Q: What surface of the target does the binder cover?

A: The binder, a nanobody, is modelled over a loop and neighbouring stretches of helix and strand on the septum formation protein Maf from Rhodobacterales. All structures and binding outcomes here are computational estimates, not measurements.

Q: Here is the target: MLCADTTVALGRRILGKPADEAEARRFLDLLSGRRHRVYTAVAVKTGDTIRERLVESRVRMKPLFPTERDGYLATGDWQGKAGGYSIQGPAGAFIPWISGSYTAIVGLPMAETAQLLQAAGLRIWGAA

And here is the starting nanobody: EVQLVESGGGLVQPGGSLRLSCAASGGTSSSSDTGWFRQAPGKEREFVAAIRWRDGSTAYADSVKGRFTISADNSKNTAYLQMNSLKPEDTAVYYCAKIDGIDSDDWGQGTLVTVSS

Structure prediction before any mutation:
């Protein structure tokens, strides 16, 4: 069993999945021109054993001009995304810098996940 | 090397006005968008306003919309931040920077704005 969960934080504020376009706009206005944190928890359960990691990444979003913000919202890519954006989609154009794990920011920290799977006895590269 | 120098800070009463200047040297600001940022003691640096030199479009943080106006004079390589209706919460060191080239180490000394009675 493999599970992951991603949280976007701006200071003490948690930005979940926006309920509508207006909330997504508000999230983008909050993130605009600031650095925020992305926390991704991943857990692997085998039998009664749980192996887990918490991965912190930092993301800088450039200041967003109204045409950029509104153009991104019009794509619909914000839907279902913590913080109102996906770095893997068009919002990547707004992200000049990250510190940490790109795959964790996307939603599954691949390096850490591979380590947890291997520790659980799974072969992930070729034949045993 | 392009250097940005902030000026125009000072002490002002609530409701007052100040105009900050961001002068560029060693290059042209028309190749990069210019922004204003601020940092109050004990807080993270936050975005205030930006101007895109090529088309003149502007962006503002919600906390300053309607009170602050960013403008630019390409002939002087200078961006301005007109701050009206100042509040004590606007007290901070104000920095200008190129938006597309912001590094964590490129900030100048800034200009202090204090809003106090």
């Amino acid at each position: 069993m493999l599970c992951a969960d991603t949280t976007v934080a701006l200071g003490r504020r948690i930005l979940g999945k926006p309920a509508d376009e207006a909330e997504a706009r508000r999230f983008l206005d909050l993130l605009s021109g600031r650095r925020h944190r992305v926390y991704t928890a991943v857990a692997v359960k085998t039998g009664d054993t749980i192996r887990e990691r918490l991965v912190e990444s930092r993301v800088r979003m450039k200041p967003l001009f109204p045409t950029e913000r509104d153009g991104y919202l019009a794509t619909g890519d914000w839907q279902g995304k913590a913080g109102g954006y996906s770095i893997q989609g068009p919002a990547g154009a707004f992200i000049p810098w990250i510190s940490g794990s790109y795959t964790a920011i996307v939603g599954l920290p691949m390096a850490e996940t591979a380590q947890l799977l291997q520790a659980a006895g799974l072969r992930i590269w070729g034949a045993a | 090397e392009v250097q940005l120098v902030e000026s125009g800070g000072g002490l002002v009463q609530p409701g007052g006005s100040l105009r900050l200047s961001c002068a560029a040297s060693g290059g042209t600001s028309s190749s990069s968008d210019t922004g204003w940022f601020r940092q109050a003691p004990g807080k993270e640096r936050e975005f205030v306003a930006a101007i895109r030199w090529r088309d003149g479009s502007t962006a503002y943080a919600d906390s300053v919309k309607g009170r602050f106006t960013i403008s630019a004079d390409n002939s002087k390589n200078t961006a301005y931040l007109q701050m009206n209706s100042l509040k004590p919460e606007d007290t901070a060191v104000y920095y200008c920077a190129k938006i597309d080239g912001i590094d964590s180490d490129d900030w100048g000394q800034g200009t202090l704005v204090t809003v106090s009675s």

Numbering runs sequentially along each chain, not by an antibody scheme. Each round mutates the current lead, the best nanobody so far. Does it bind better with Ser57→Phe?

A: No, worse, by prediction. Ser57, in the CDR2 loop, only grazes the target's Phe65. A second aromatic ring might stack there, but the variant has no reliable placement on Maf.

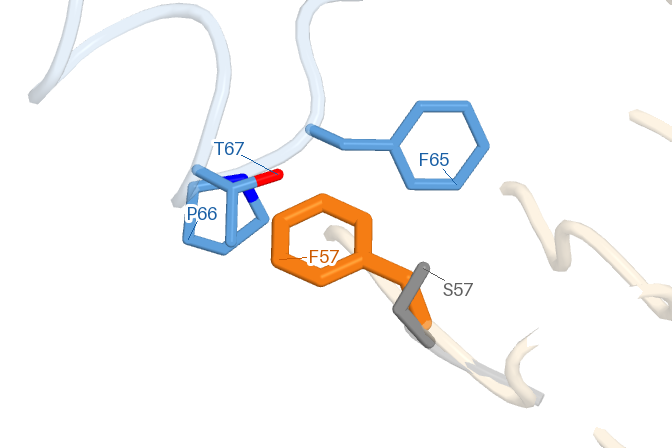
Ser57→Phe overlaid on the earlier pose, with the old side chain gray, the new one orange, and target Phe65, Pro66 and Thr67 blue. Here and below, any dashes link polar atoms that lie close in one sampled model; a bond that most other predictions lack is treated as absent in the text.

Q: Consider Thr58→Ser with Ala59→Asn. Does that raise, lower or preserve binding?

A: It lowers predicted binding. In CDR2, Thr58 skims the target's Phe65 and Pro66, while Ala59 rests against Phe65. The variant's position is uncertain. Polar asparagine may suit that ring poorly, though either mutation could be responsible.

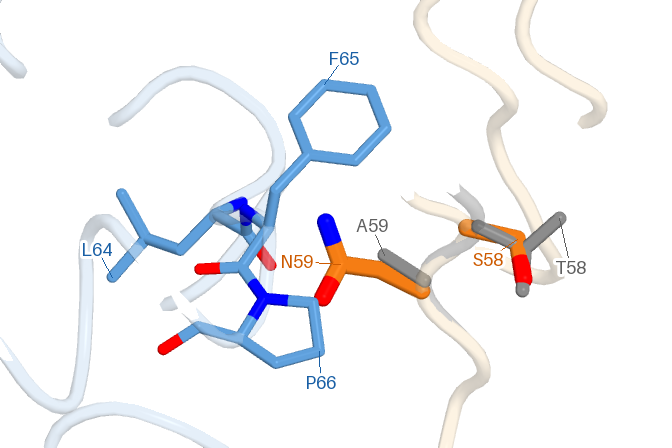
Thr58→Ser and Ala59→Asn overlaid near target Leu64, Phe65 and Pro66.

Q: If the current lead acquires Gly101→Leu, which way does binding move?

A: Probably nowhere; the prediction stays flat. Neither residue at this CDR3 position keeps a steady contact with Maf, and glycine stays.

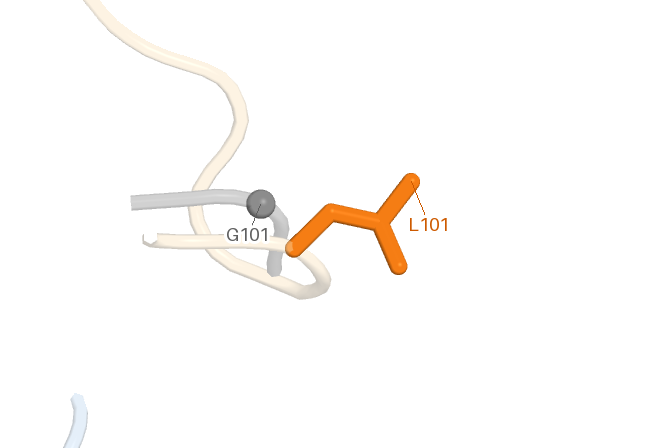
Gly101→Leu, with no target residue close enough to draw.

Q: Is the Asp33→Arg variant a weaker or stronger partner?

A: Weaker, the prediction suggests. Asp33 in CDR1 lies against the target's Phe65. Arginine reverses the charge and adds length, and no dependable complex emerges.

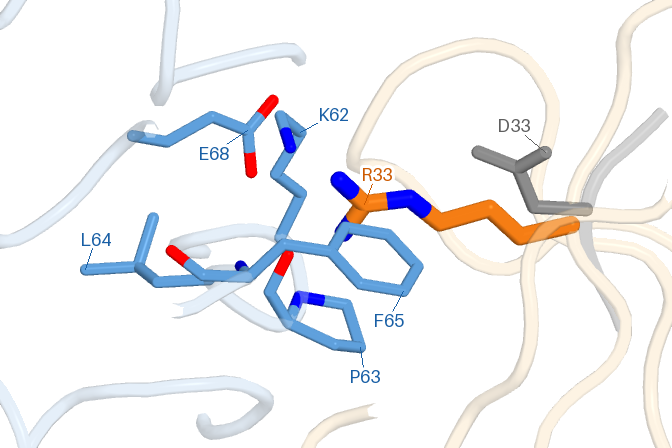
Asp33→Arg overlaid near target Lys62, Phe65 and Glu68.

Q: Does the nanobody bind better with Ile51→Val?

A: No, predicted binding is about the same. Both side chains at this CDR2 position merely brush the target's Phe65, so trimming a carbon seems to matter little. Isoleucine stays.

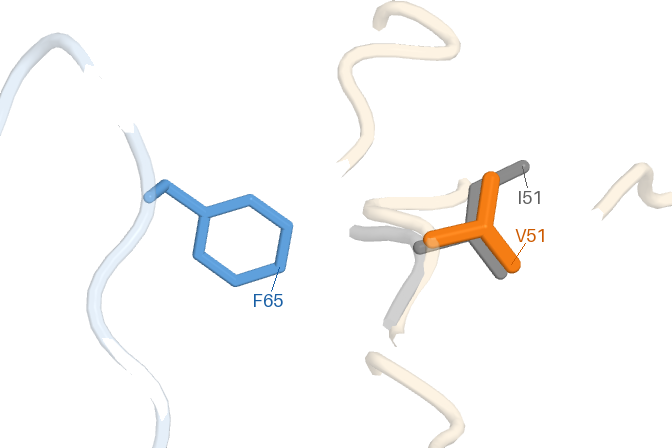
Ile51→Val beside target Phe65.

Q: Consider Asp33→Tyr. What does it do to binding?

A: It lowers computed binding. Aspartate's contact with the target's Phe65 gives way to an uncertain placement. Since arginine also loses here, there may be little room for a large side chain.

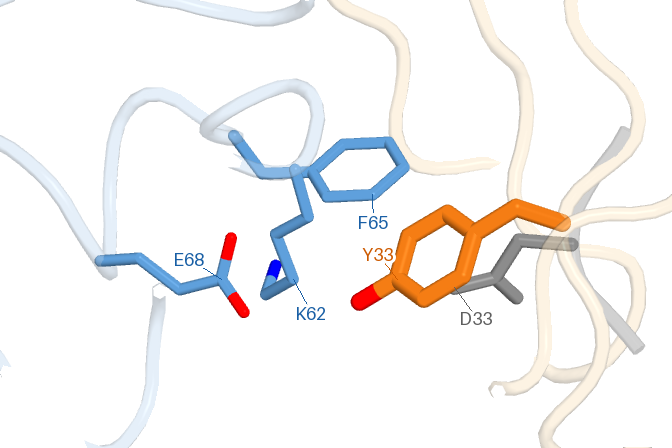
Asp33→Tyr overlaid near target Lys62, Phe65 and Glu68.

Q: Suppose the current lead acquires Arg52→Asp. Where does binding go?

A: Downward, the model predicts. Arg52 in CDR2 leans on the target's Phe65 and forms a salt bridge with its Glu68. The variant finds no convincing position, perhaps because aspartate is too short for the ring and would repel the glutamate.

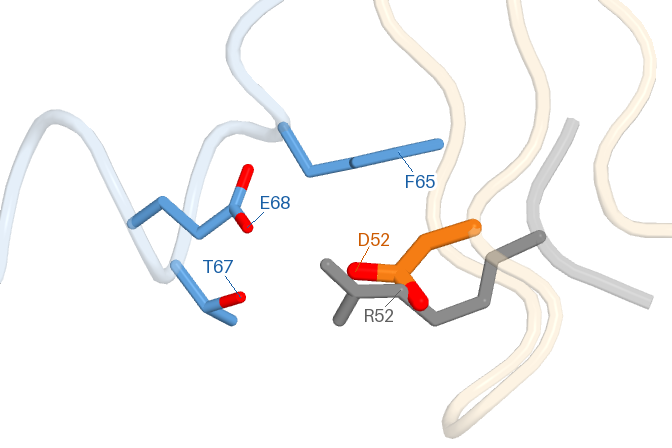
Arg52→Asp overlaid near target Phe65, Thr67 and Glu68.

Q: Is the Arg52→Val variant weaker or stronger?

A: Weaker in the prediction, again without a trustworthy placement. Valine is uncharged, so repulsion cannot explain both results. Losing arginine's reach and positive charge beside the target's Phe65 and Glu68 could.

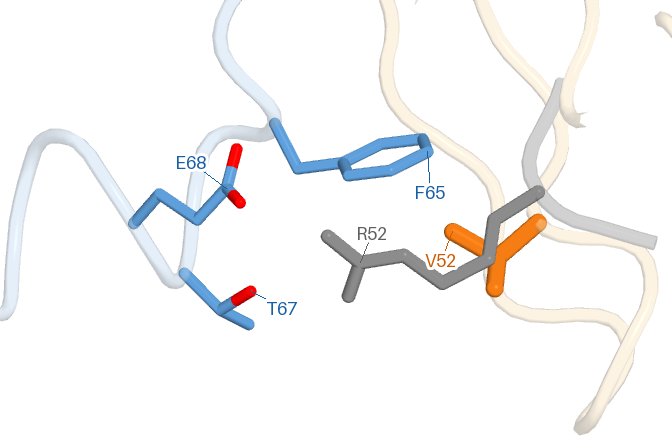
Arg52→Val near target Phe65, Thr67 and Glu68.

Q: Does binding improve with Ser57→Trp and Ala59→Trp?

A: No, it is predicted to worsen. Two small residues beside the target's Phe65 become very bulky, and the complex is no longer well defined. Crowding is plausible, but the two effects cannot be separated.

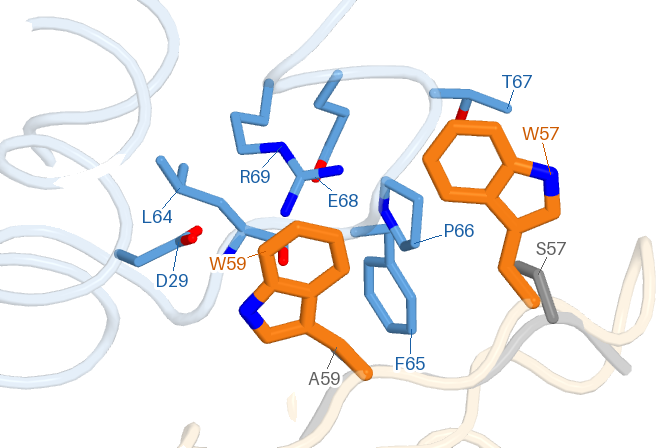
Ser57→Trp and Ala59→Trp overlaid near target Asp29 and Leu64 through Arg69.

Q: Consider Arg52→Tyr with Ser57→Asn. Does binding rise, fall or hold?

A: It falls in the model. Tyrosine cannot reproduce arginine's salt bridge to the target's Glu68, which may contribute, but the placement is too doubtful to show what either new residue does. The starting design remains the current lead.

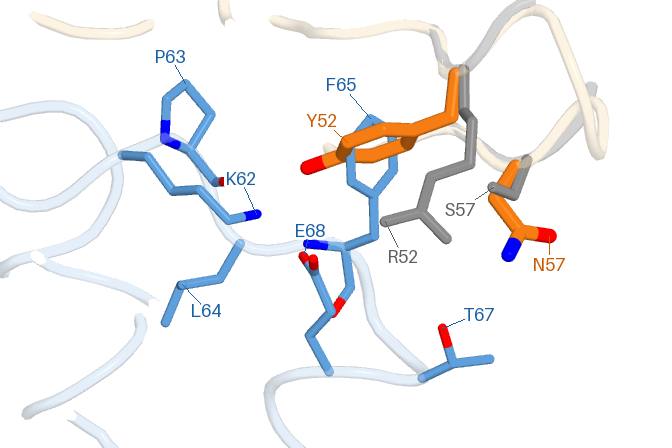
Arg52→Tyr and Ser57→Asn overlaid near target Phe65, Thr67 and Glu68.

Q: With Ser57→Glu and Ser104→Val, which direction would binding move?

A: Upward, by a large predicted margin, and both mutations are carried forward. Where serine only grazes the target's Phe65, Glu57 lies along Phe65, Pro66 and Thr67 and hydrogen-bonds to Thr67's backbone and side chain. Its length apparently brings the carboxylate within reach of those donors.

Position 104 in CDR3 has no steady contact before or after, so Glu57 looks the likelier cause, though it is not tested alone. Meanwhile the binder's Asp33 leaves the target's Phe65, its Ile99 leaves Pro63, and its Arg52 loses the salt bridge to Glu68.

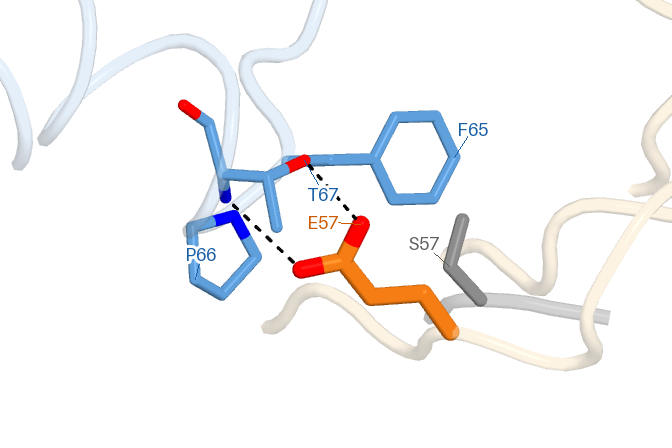
Ser57→Glu beside target Phe65, Pro66 and Thr67.

Q: Is the Ile99→Thr variant a weaker or stronger partner?

A: Stronger, by prediction, and it becomes the current lead. Neither residue at this CDR3 position holds a steady contact, and a salt bridge between the binder's Asp103 and the target's Arg60 disappears. The contacts do not explain the gain.

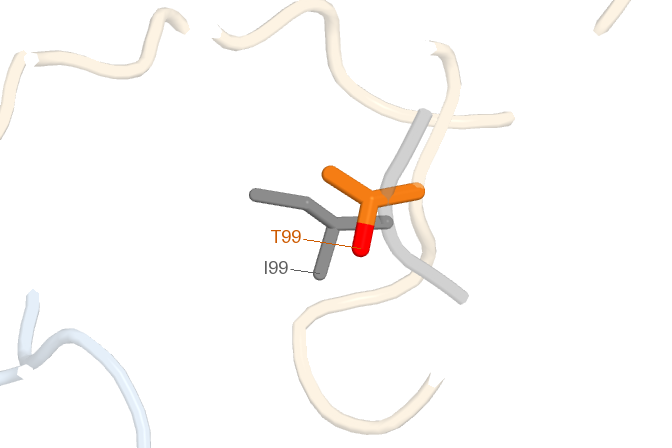
Ile99→Thr, with no target residue close enough to draw.

Q: Does the nanobody bind better with Arg54→Ile and Glu57→Asp?

A: No, far worse in the model. Position 54 in CDR2 makes no lasting contact either way. Asp57 still meets the target's Phe65 but loses Pro66 and Thr67, hydrogen bonds included, suggesting that the same charge on a shorter side chain cannot reach. The binder's Ala50 and Ile102 also lose their contacts with the target's Phe65 and Lys62, although the salt bridge lost in the previous round returns.

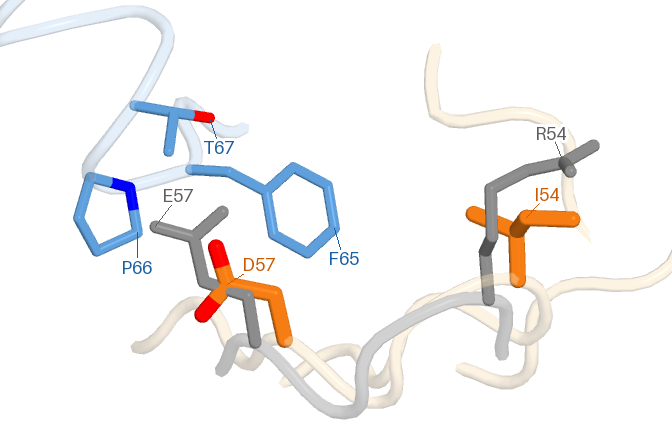
Arg54→Ile and Glu57→Asp, with target Phe65, Pro66 and Thr67.

Q: Consider Arg52→Leu. Does it raise, lower or preserve binding?

A: It lowers predicted binding sharply. In the current lead, Arg52 rests on the target's Phe65 and hydrogen-bonds to its Thr67. With leucine, which is shorter and has no hydrogen-bonding group, the nanobody cannot be placed reliably. Hydrophobicity alone seems insufficient here.

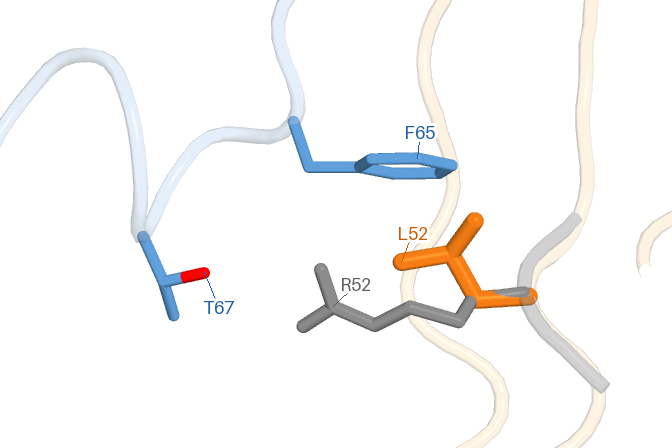
Arg52→Leu overlaid near target Phe65 and Thr67.

Q: If the current lead takes Glu57→Trp and Thr58→Ser, where does binding go?

A: Far downward, the model predicts, with no settled binding position. Tryptophan removes the carboxylate that bonds to the target's Thr67. That probably matters more than altering Thr58's glancing contact with the target's Phe65 and Pro66, but the mutations come together.

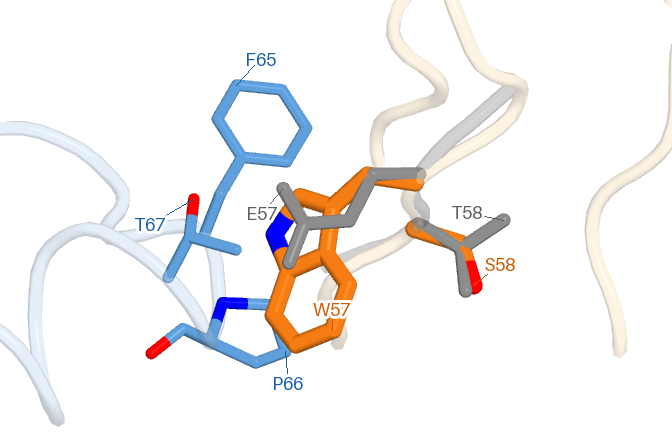
Glu57→Trp and Thr58→Ser overlaid near target Phe65, Pro66 and Thr67.

Q: Is the variant with Thr58→Val and Ala59→Pro weaker or stronger?

A: Much weaker, as computed. Both original residues sit by the target's Phe65, and the variant's placement is unreliable. Valine removes a hydroxyl, while proline removes a backbone NH and constrains the chain. Either might distort this stretch of CDR2.

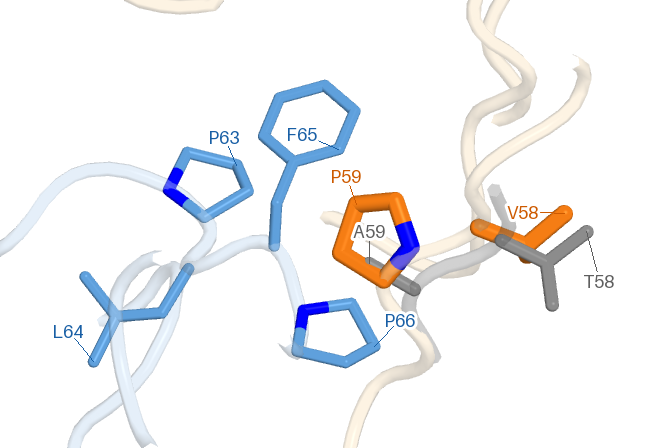
Thr58→Val and Ala59→Pro near target Pro63, Leu64, Phe65 and Pro66.

Q: Does the current lead, as it now stands, bind better with Gly101→Leu?

A: Yes, better by prediction, and the mutation is kept. Gly101 now brushes the target's Lys62 and Pro63, and leucine settles against Pro63 and Phe65, whose nonpolar rings suit it. The same mutation is neutral in the starting design, so the intervening changes may have brought this part of CDR3 within reach.

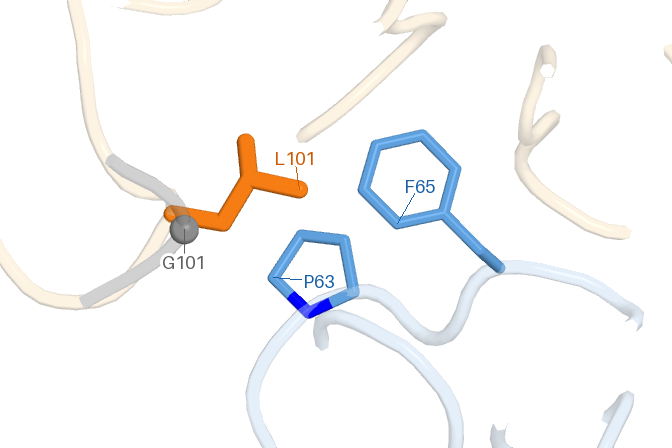
Gly101→Leu beside target Pro63 and Phe65.

Q: Consider Arg52→Lys with Glu57→Ala. Does binding rise, fall or hold?

A: It falls steeply in the prediction. Lysine keeps arginine's contact with the target's Phe65, whereas alanine scarcely reaches that ring and gives up Pro66 and the hydrogen bonds to Thr67. That points toward position 57, without clearing lysine.

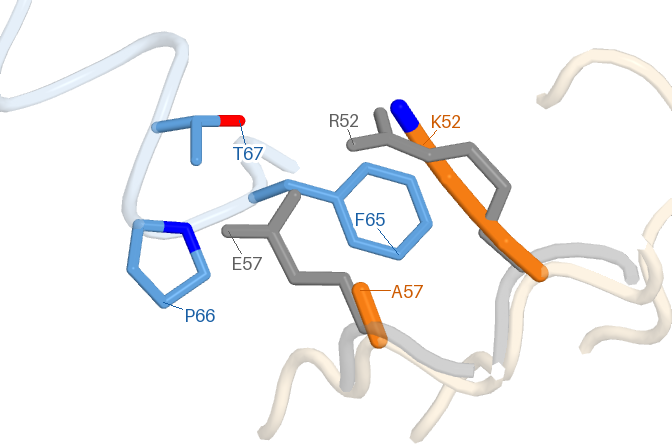
Arg52→Lys and Glu57→Ala near target Phe65, Pro66 and Thr67.

Q: Which design comes out best overall?

A: The one carrying Ser57→Glu, Ile99→Thr, Gly101→Leu and Ser104→Val. It is predicted to bind far better than the start, with a confidently modelled interface.

Its sequence is: EVQLVESGGGLVQPGGSLRLSCAASGGTSSSSDTGWFRQAPGKEREFVAAIRWRDGETAYADSVKGRFTISADNSKNTAYLQMNSLKPEDTAVYYCAKTDLIDVDDWGQGTLVTVSS

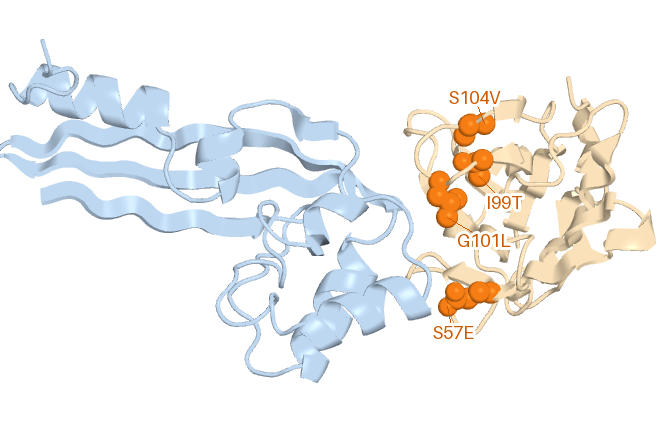
The final complex, with the target pale blue, the binder pale orange, and side chains that differ from the start as orange spheres.

Q: So what does this target want from a binder?

A: The predictions favor surrounding the target's Phe65, here with the binder's Ala50, Arg52, Glu57, Ala59 and Leu101. Position 57 seems to need glutamate's combination of reach and hydrogen-bond acceptors for the target's Thr67. Position 52 favors long, positive arginine, and 59 does best as small alanine, though its replacements all come paired with other mutations. Leucine helps at 101 once it can reach the target's Pro63 and Phe65.

Around that core, the binder's Phe47 rests on the target's Pro63, and its Ile102 meets Pro96 and makes a backbone hydrogen bond to Arg60. The binder's framework residues Asp62 and Lys65 form salt bridges with the target's Arg26 and Asp29, although Lys65 also sits near the target's like-charged Arg69.

The predictions disfavor aspartate, valine or leucine at 52, shortening Glu57, the paired changes tried at 58 and 59, and large side chains at 33 in the starting design. Above all, an aromatic residue on the target need not call for one on the binder: every variant that adds an aromatic ring near the target's Phe65 is predicted to bind worse.